Side-chain edits in a nanobody against a bacterial calcineurin-like phosphoesterase

The target is a bacterial calcineurin-like phosphoesterase domain-containing protein.

Target sequence: MLNMTFPLPVHLQKSKFLLMQLPVYFISDIHLMLNYDEQEKNRQEKLFQFMDSVAQSGGTLFIIGDLYDFYFEYKHVIPKVYFPLYQKLYSLKNTGVEIHFITGNHDHWTMDFMNQTLSTKVYFDDVSLEIHGKRFYMTHGDGILSWDRGYRLLKAVIRNKLFIWLYRWIHPTIGYGIANAISKRGRHYEHSREYNEKVLKELRIFTETIAADGHDYVLTGHYHQACIENVNGGKLVVLGDWLQYFSYAVFDGNDIELKFWEENA

Starting nanobody, numbered sequentially along the chain: QLQLVESGGGLVQAGGSLRLSCTASGSAITMGWFRQGPGKEREFVAVINVAGGNTYYVDSVKGRFTISRDNAKNTLYLQMNSLKSEDTAVYYCAAYALVGDDYYTYWGKGTRVTVSS

The two are predicted to dock like this:
């Protein structure tokens, strides 16, 4: 299992973040859309209200993959459709909120814009760190499933340096058009109960493995399920999304909770 | 780069009180206290967000310890009341800061607190 279907590339940053600002908030799978219509605008305003509450509490925000439905940066060009989010992240950092972004399978191709202009720390792999004496393992979660060998191959291709370089030569309008078409075909928020149970079973096994290595919490996105479970030796947090669940996790220094955002709550 | 100097440790009887101080040479995002008991790993005690003033404590010290900060003196305090023998440890001041484009945690040398029964 671990040799074929369960690679554990870990970005370990021990002791650096022991005093990270509390509360620590975690969200994933926002999938800001390339088509900015009124429905998408209203959805983004809900996210921005959550971010305002983060600013009021002070603290830290982790975004654990797929912030964007597709994000591909060029040396001199960024996707303009996400400007409302850029503006929001910029204002959020100016309130003193610390922002961390782990790239997902839809937005791996960042360069320097988010880090330098939006003061967002960007990670391209899983993150393992300690916050206030609790050990966190954070992964977007793509490629964990033992049966999904085709996806793991695709992931290797789209993260390949030569592929990225060749794709960057495609006219941006065409490249984003291709990505948008793929995203529309692949967007599916409903799976059978049997499929969801199989996914959760794999996530529990993954969590047991990581917890055996001394982690207290395992946080994952990608699968668009929102739950929190004690697993032998640790706690699995599946972060949901900002399409159906509007869920987030919050760590208060002692323990983590999964919550659902409600306007005017 | 950021220097932290603790003071205020000492010997105290169970049920007594001590106040620890930590003076910082520069700005921090958060400041806090960790402690390391004999033969134990270093553990979190309390933290304060410098800008907002929010405080957080480990459960074992809630209601007994109070963290505070004097912005004018750039000094962090830990008021420890109702001390127990299990509070015996070296207490470390720590600070979390953004230096350039990256985050760092800085540590003081520690101050010893011994609680006798």
């Amino acid at each position: 299992m671990l040799n074929m279907t369960f690679p554990l590339p870990v970005h370990l940053q021990k002791s650096k973040f022991l005093l990270m600002q509390l509360p620590v908030y975690f969200i994933s799978d926002i999938h800001l859309m390339l088509n900015y219509d009124e429905q998408e605008k209203n959805r983004q305003e809900k996210l921005f209200q959550f971010m305002d509450s983060v600013a009021q509490s002070g603290g830290t925000l982790f975004i654990i993959g797929d912030l964007y439905d597709f994000y591909f940066e060029y040396k001199h060009v960024i996707p303009k459709v996400y400007f409302p989010l850029y503006q929001k992240l910029y204002s959020l950092k100016n309130t003193g909120v610390e922002i961390h972004f782990i790239t997902g399978n839809h937005d791996h191709w960042t360069m320097d814009f988010m880090n330098q202009t939006l003061s967002t720390k960007v990670y391209f792999d899983d993150v393992s760190l300690e916050i206030h004496g609790k050990r966190f393992y954070m992964t977007h979660g793509d490629g964990i499933l033992s049966w999904d060998r085709g996806y793991r191959l695709l992931k290797a291709v789209i993260r390949n340096k030569l592929f990225i370089w060749l794709y960057r030569w495609i006219h941006p309008t065409i490249g984003y058009g291709i990505a948008n078409a793929i995203s529309k075909r692949g967007r599916h928020y409903e799976h059978s109960r049997e499929y969801n149970e199989k996914v959760l079973k794999e996530l529990r096994i993954f969590t047991e493995t990581i917890a055996a290595d001394g982690h207290d919490y395992v946080l994952t996105g990608h699968y668009h399920q929102a739950c929190i479970e004690n697993v032998n030796g640790g706690k699995l947090v599946v972060l949901g999304d900002w399409l159906q669940y509007f869920s987030y996790a919050v760590f208060d220094g002692n323990d983590i909770e999964l919550k659902f955002w409600e306007e005017n709550a | 780069q950021l220097q932290l100097v603790e003071s205020g440790g000492g010997l105290v009887q169970a049920g007594g009180s001590l106040r620890l101080s930590c003076t910082a040479s520069g700005s921090a995002i958060t400041m806090g206290w960790f402690r390391q008991g004999p033969g134990k790993e270093r553990e979190f005690v309390a933290v304060i967000n410098v800008a907002g003033g929010n405080t957080y404590y480990v459960d074992s010290v809630k209601g007994r310890f109070t963290i505070s900060r004097d912005n004018a003196k750039n000094t962090l305090y830990l008021q420890m009341n109702s001390l127990k023998s299990e509070d015996t440890a070296v207490y470390y001041c720590a600070a979390y800061a953004l230096v350039g484009d990256d985050y760092y945690t800085y540590w003081g040398k520690g101050t010893r607190v011994t609680v006798s029964s």

All structures and effects on binding described here are computed, and none has been measured.

The first variant changes binder Ile29 to Gln, Thr30 to Met and Ala95 to Phe, and the calculation strongly disfavors it. In the parent sequence, Ile29 and Thr30 lie against target Gln21, and Thr30 hydrogen-bonds to the backbone of target Leu19, which Ala95 just grazes. The variant cannot be placed reliably, so the lost hydroxyl and the added bulk are only possible causes. The parent sequence stays.

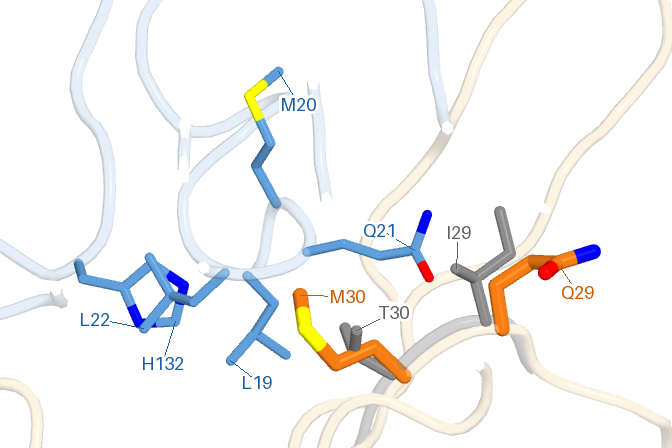
Thr30 to Met and Ile29 to Gln overlaid on the parent pose near target Leu19 and Gln21, with old side chains gray, new ones orange and target residues blue. Each close-up shows one of several predicted models, with close polar atoms joined by dashes; a bond that most other predictions lack is treated as absent in the text.

Changing Thr30 to Ser and Tyr103 to Val is favored, and both edits enter the parent sequence. Serine keeps the hydrogen bond to the target's Leu19 backbone but no longer touches Gln21. Valine stays against target Phe17 and trades Glu98 for Lys16. Elsewhere, binder Phe44 and Val47 gain packing, while Asp102 loses its salt bridge to target Lys121. This mixture of gains and losses singles out neither edit.

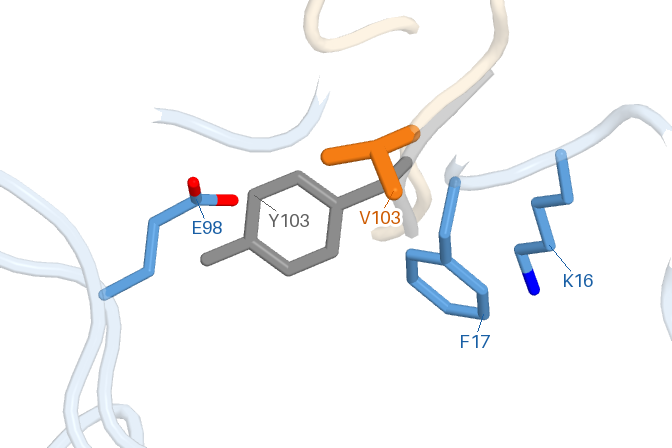
Tyr103 to Val beside target Lys16, Phe17 and Glu98.

Asn49 to His, made alone, is strongly disfavored and is dropped. The asparagine rests on target Gln21 and hydrogen-bonds to the backbone of Leu22, whereas histidine yields no dependable model of the complex. Its larger ring probably cannot reproduce the fit of the small amide.

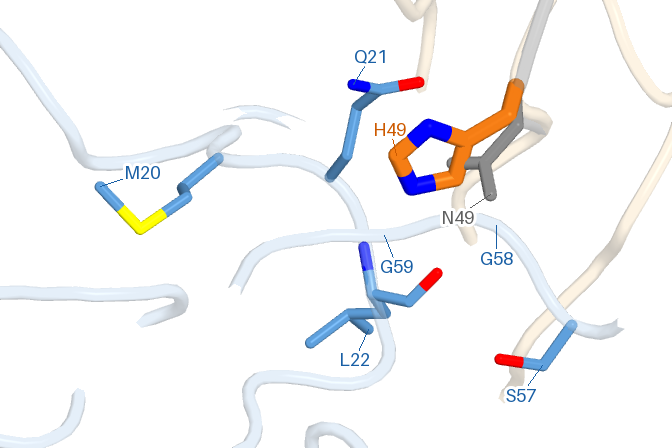
Asn49 to His overlaid on the parent pose near target Gln21, Leu22 and Ser57.

The next variant pairs Gly52 to Asn with Tyr104 to Glu, and the calculation favors it. Gly52 has no persistent partner, but asparagine reaches the backbone of Ser57 in a target helix. Tyr104 only brushes target Lys16, while glutamate forms a salt bridge with it. The nanobody also shifts, and its Thr105 gains a hydrogen bond to the backbone of target Phe17. Both edits give a nearly idle position a polar partner, so either could contribute, and both are carried forward.

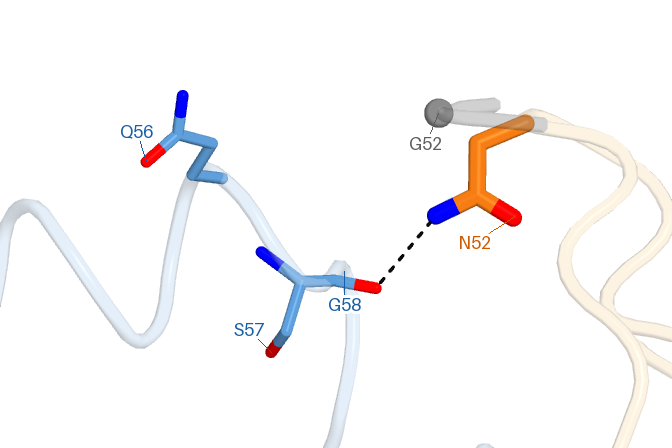
Gly52 to Asn with target Gln56, Ser57 and Gly58.

Ala95 to Leu with Glu104 to Tyr is disfavored. Leucine makes scarcely any contact with target Leu19, just like alanine. Tyrosine gives up the salt bridge to target Lys16 and settles against Lys14 as the pose moves. Losing the charge pair is a plausible cost, although leucine may share the blame. Neither edit is kept.

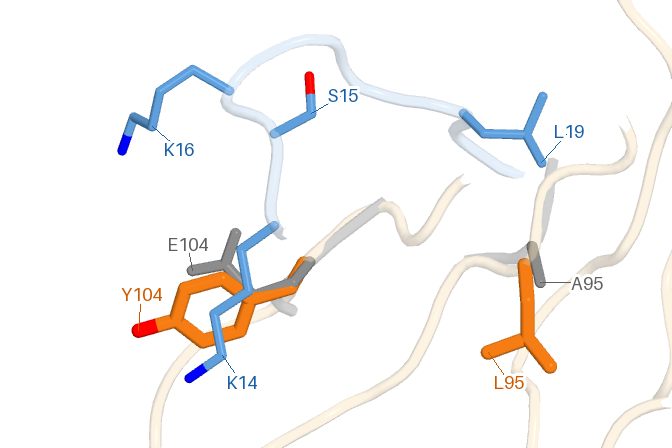
Glu104 to Tyr and Ala95 to Leu near target Lys14, Lys16 and Leu19.

The calculation strongly disfavors the combination of Tyr56 to Glu, Ala94 to Asp and Tyr96 to Met, so the parent sequence stands. Binder Tyr56 normally covers target Leu22 and Pro23 and hydrogen-bonds to the Leu22 backbone. Binder Tyr96 spreads across target Leu18, Leu19 and Met20 and hydrogen-bonds to Glu98. No trustworthy pose emerges for the variant, but removing these rings while putting a carboxylate near target Leu19 would be expected to suit this hydrophobic loop poorly.

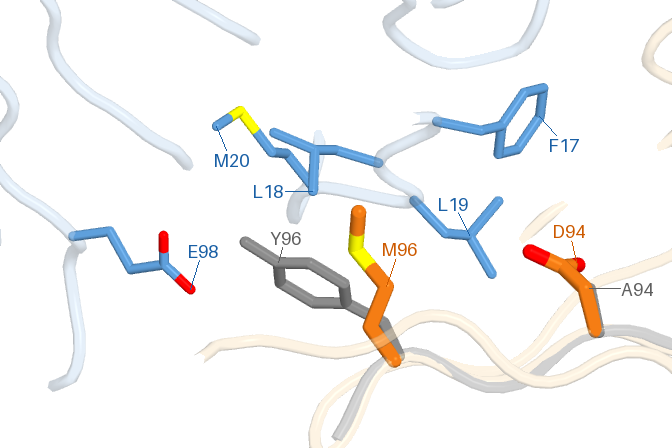
Tyr96 to Met and Ala94 to Asp overlaid on the parent pose beside target Leu18, Leu19, Met20 and Glu98.

Returning Ser30 to Thr is favored and gives a new parent sequence. Both residues hydrogen-bond to the backbone of target Leu19, but threonine also packs against that leucine. With nothing else edited, its extra methyl group is the likely source of the gain.

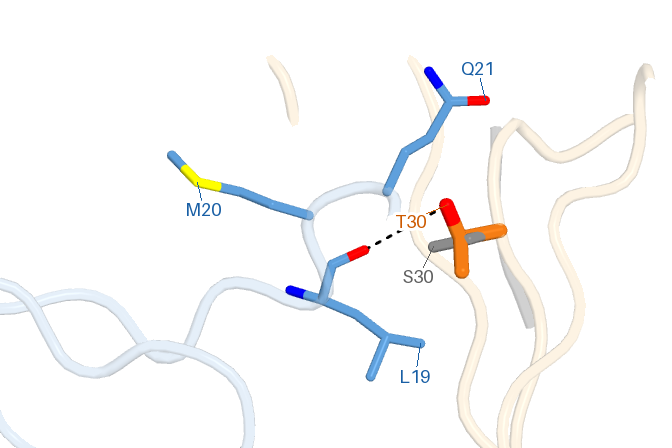
Ser30 to Thr next to target Leu19, Met20 and Gln21.

A variant carrying Ile29 to Leu, Thr30 to Ser and Leu98 to Lys is disfavored and set aside. Position 29 still meets target Gln21, and serine retains the hydrogen bond but gives up the packing on target Leu19. Binder position 98, previously without a stable contact, now brings a positive charge close to target Lys93. Lost packing, repulsion or the altered branching at 29 could each contribute.

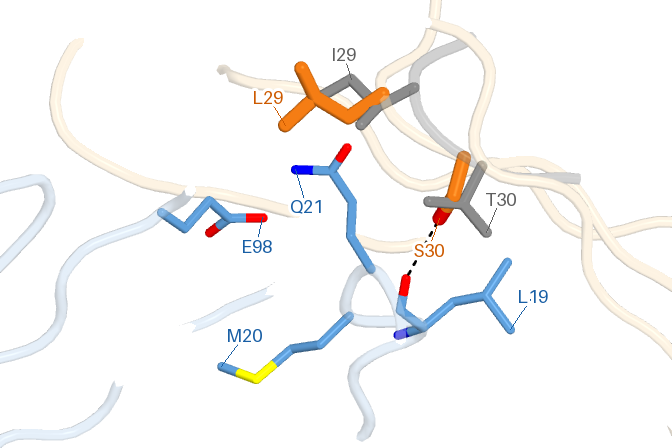
Thr30 to Ser and Ile29 to Leu with target Leu19, Met20, Gln21 and Glu98.

Combining Thr30 to Ser and Leu98 to Lys with Val103 to Tyr is favored by the calculation, and all three edits pass into the parent sequence. Valine only skims target Lys16 and Glu98. Tyrosine lies against target Glu98, His100 and Lys121, all in strands, and its backbone hydrogen-bonds to Lys16. Binder Asp102 recovers its salt bridge to target Lys121, while Ser30 again loses packing and Lys98 finds no lasting partner. The preceding variant shares the edits at 30 and 98, so the restored tyrosine is the likeliest benefit, though the two also differ at 29.

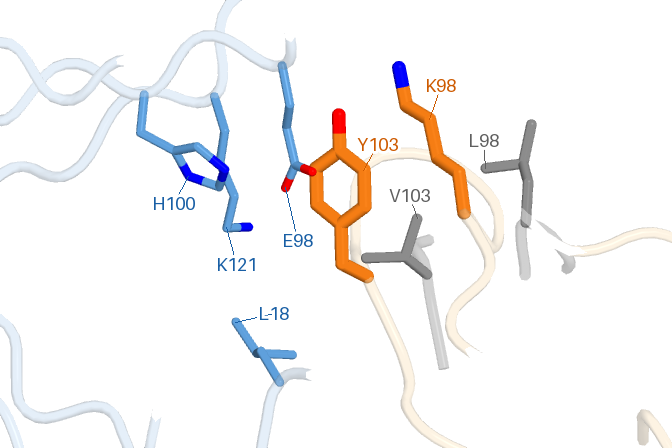
Val103 to Tyr and Leu98 to Lys with target Glu98, His100 and Lys121.

Asn49 to Phe together with Tyr96 to Leu is strongly disfavored. Phenylalanine contacts target Met20, Gln21 and Leu22, but its ring cannot make the hydrogen bond to the Leu22 backbone. Leucine keeps only target Leu19 from the tyrosine's broad footprint, and the hydrogen bond to target Glu98 disappears. The pose shifts, and a new salt bridge from binder Lys98 to target Glu98 evidently does not compensate. Hydrophobic contact alone seems insufficient here, and both edits are discarded.

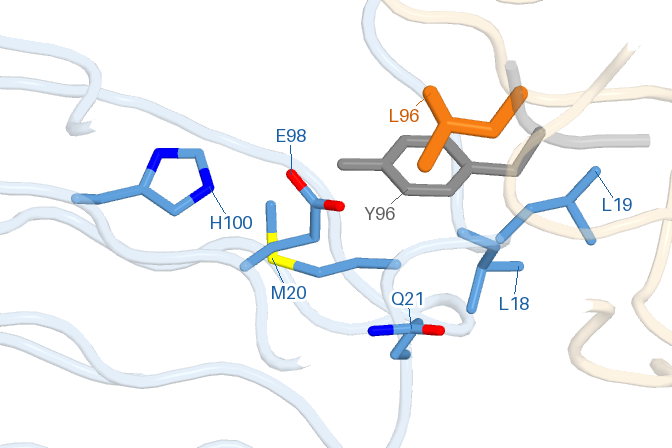
Tyr96 to Leu among target Leu18, Leu19, Met20 and Glu98.

With Tyr56 to Glu, Tyr96 to Phe and Asp101 to Phe, the variant is strongly disfavored and the parent sequence is retained. Its placement is too uncertain to read new contacts. Phenylalanine at 96 lacks the hydroxyl for target Glu98, and glutamate at 56 again removes the ring from target Leu22 and Pro23. Asp101 makes only glancing contact with target Asn115 and Lys121, but its effect cannot be separated from the others.

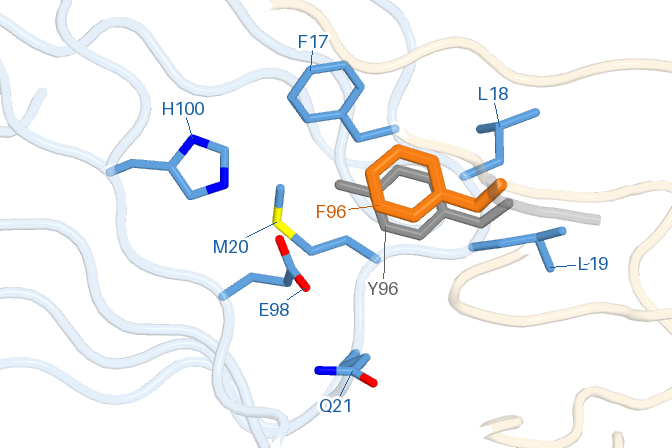
Tyr96 to Phe with target Leu18, Leu19, Met20 and Glu98.

The calculation disfavors Ile29 to Ala, Asn52 to Lys and Thr105 to Asp taken together. Alanine still touches target Gln21. Lysine exchanges the hydrogen bond to the target's Ser57 backbone for one to Ala55 and leans on Gly58. Aspartate keeps a bond to the target's Leu19 backbone but moves from Phe17 to Leu18. These exchanges do not clearly explain the result, and the cost may be indirect, since binder Asn49 loses its hold on target Gln21 and Leu22. None of the edits is kept.

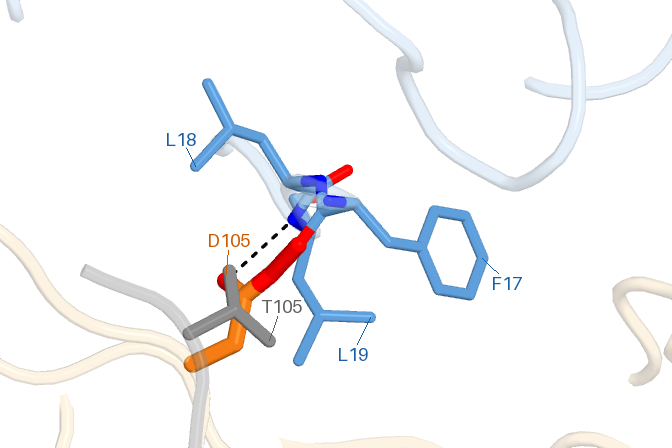
Thr105 to Asp alongside target Phe17, Leu18 and Leu19.

Reverting Ser30 to Thr, Lys98 to Leu and Glu104 to Tyr is disfavored, leaving the parent sequence unchanged. Threonine regains its packing on target Leu19, and binder position 98 remains unengaged. Tyrosine rests against target Lys16 but cannot form the salt bridge. Since threonine is favored when tested alone in an earlier background, the lost charge pair is the most plausible cause.

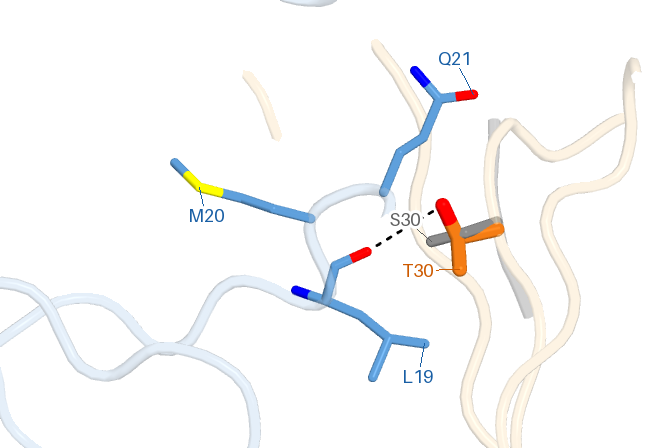
Ser30 to Thr beside target Leu19, Met20 and Gln21.

Ala94 to Phe with Thr105 to Leu is strongly disfavored and is not adopted. The calculation finds no convincing arrangement for this variant. In the parent sequence, Ala94 sits at the edge of target Leu19, where a ring may not fit. Thr105 hydrogen-bonds to the backbone of target Phe17 and Leu19, and a bulkier side chain without a hydroxyl could disturb that close approach.

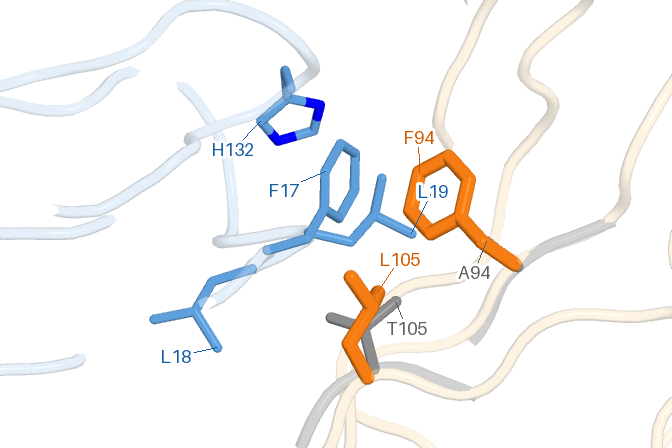
Thr105 to Leu and Ala94 to Phe overlaid on the parent pose near target Phe17, Leu18, Leu19 and His132.

The best design overall differs from the start by Thr30 to Ser, Gly52 to Asn, Leu98 to Lys and Tyr104 to Glu. The calculation strongly favors it over the starting nanobody and models its interface with confidence.

Final sequence: QLQLVESGGGLVQAGGSLRLSCTASGSAISMGWFRQGPGKEREFVAVINVANGNTYYVDSVKGRFTISRDNAKNTLYLQMNSLKSEDTAVYYCAAYAKVGDDYETYWGKGTRVTVSS

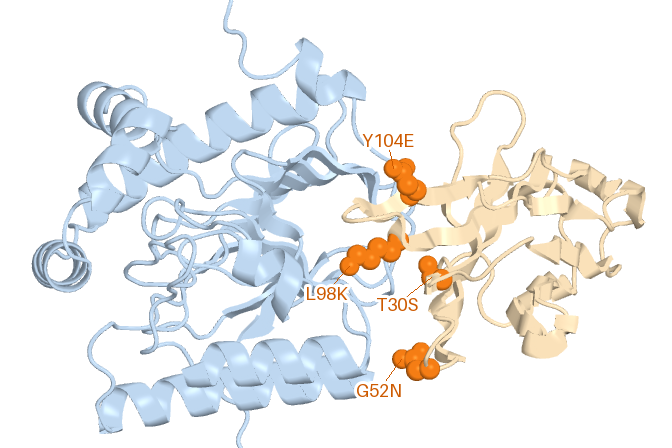
The whole final complex, with the target pale blue, the binder pale orange and side chains that differ from the start as orange spheres.

The predictions favor a binder that follows the target loop from Lys16 to Pro23, covering its hydrophobic side chains while hydrogen-bonding to its backbone. Binder Phe34, Val47, Tyr56, Tyr96 and Trp107 supply the cover, and compact polar residues at 30, 49 and 105 supply hydrogen bonds. Single edits support Asn over His at 49 and Thr over Ser at 30, even though the best design carries Ser.

Around that core, the predictions favor binder Glu104 and Asp102 facing target Lys16, Tyr103 against the target strands, and Asn52 near target Ser57. These preferences are inferred from grouped edits or, for Asp102, from contacts alone. The things to avoid, on the same computed evidence, are rings at 49, replacing the tyrosines at 56 and 96, losing the acid at 104 or the threonine at 105, and adding bulk or charge at 94 or bulk at 95.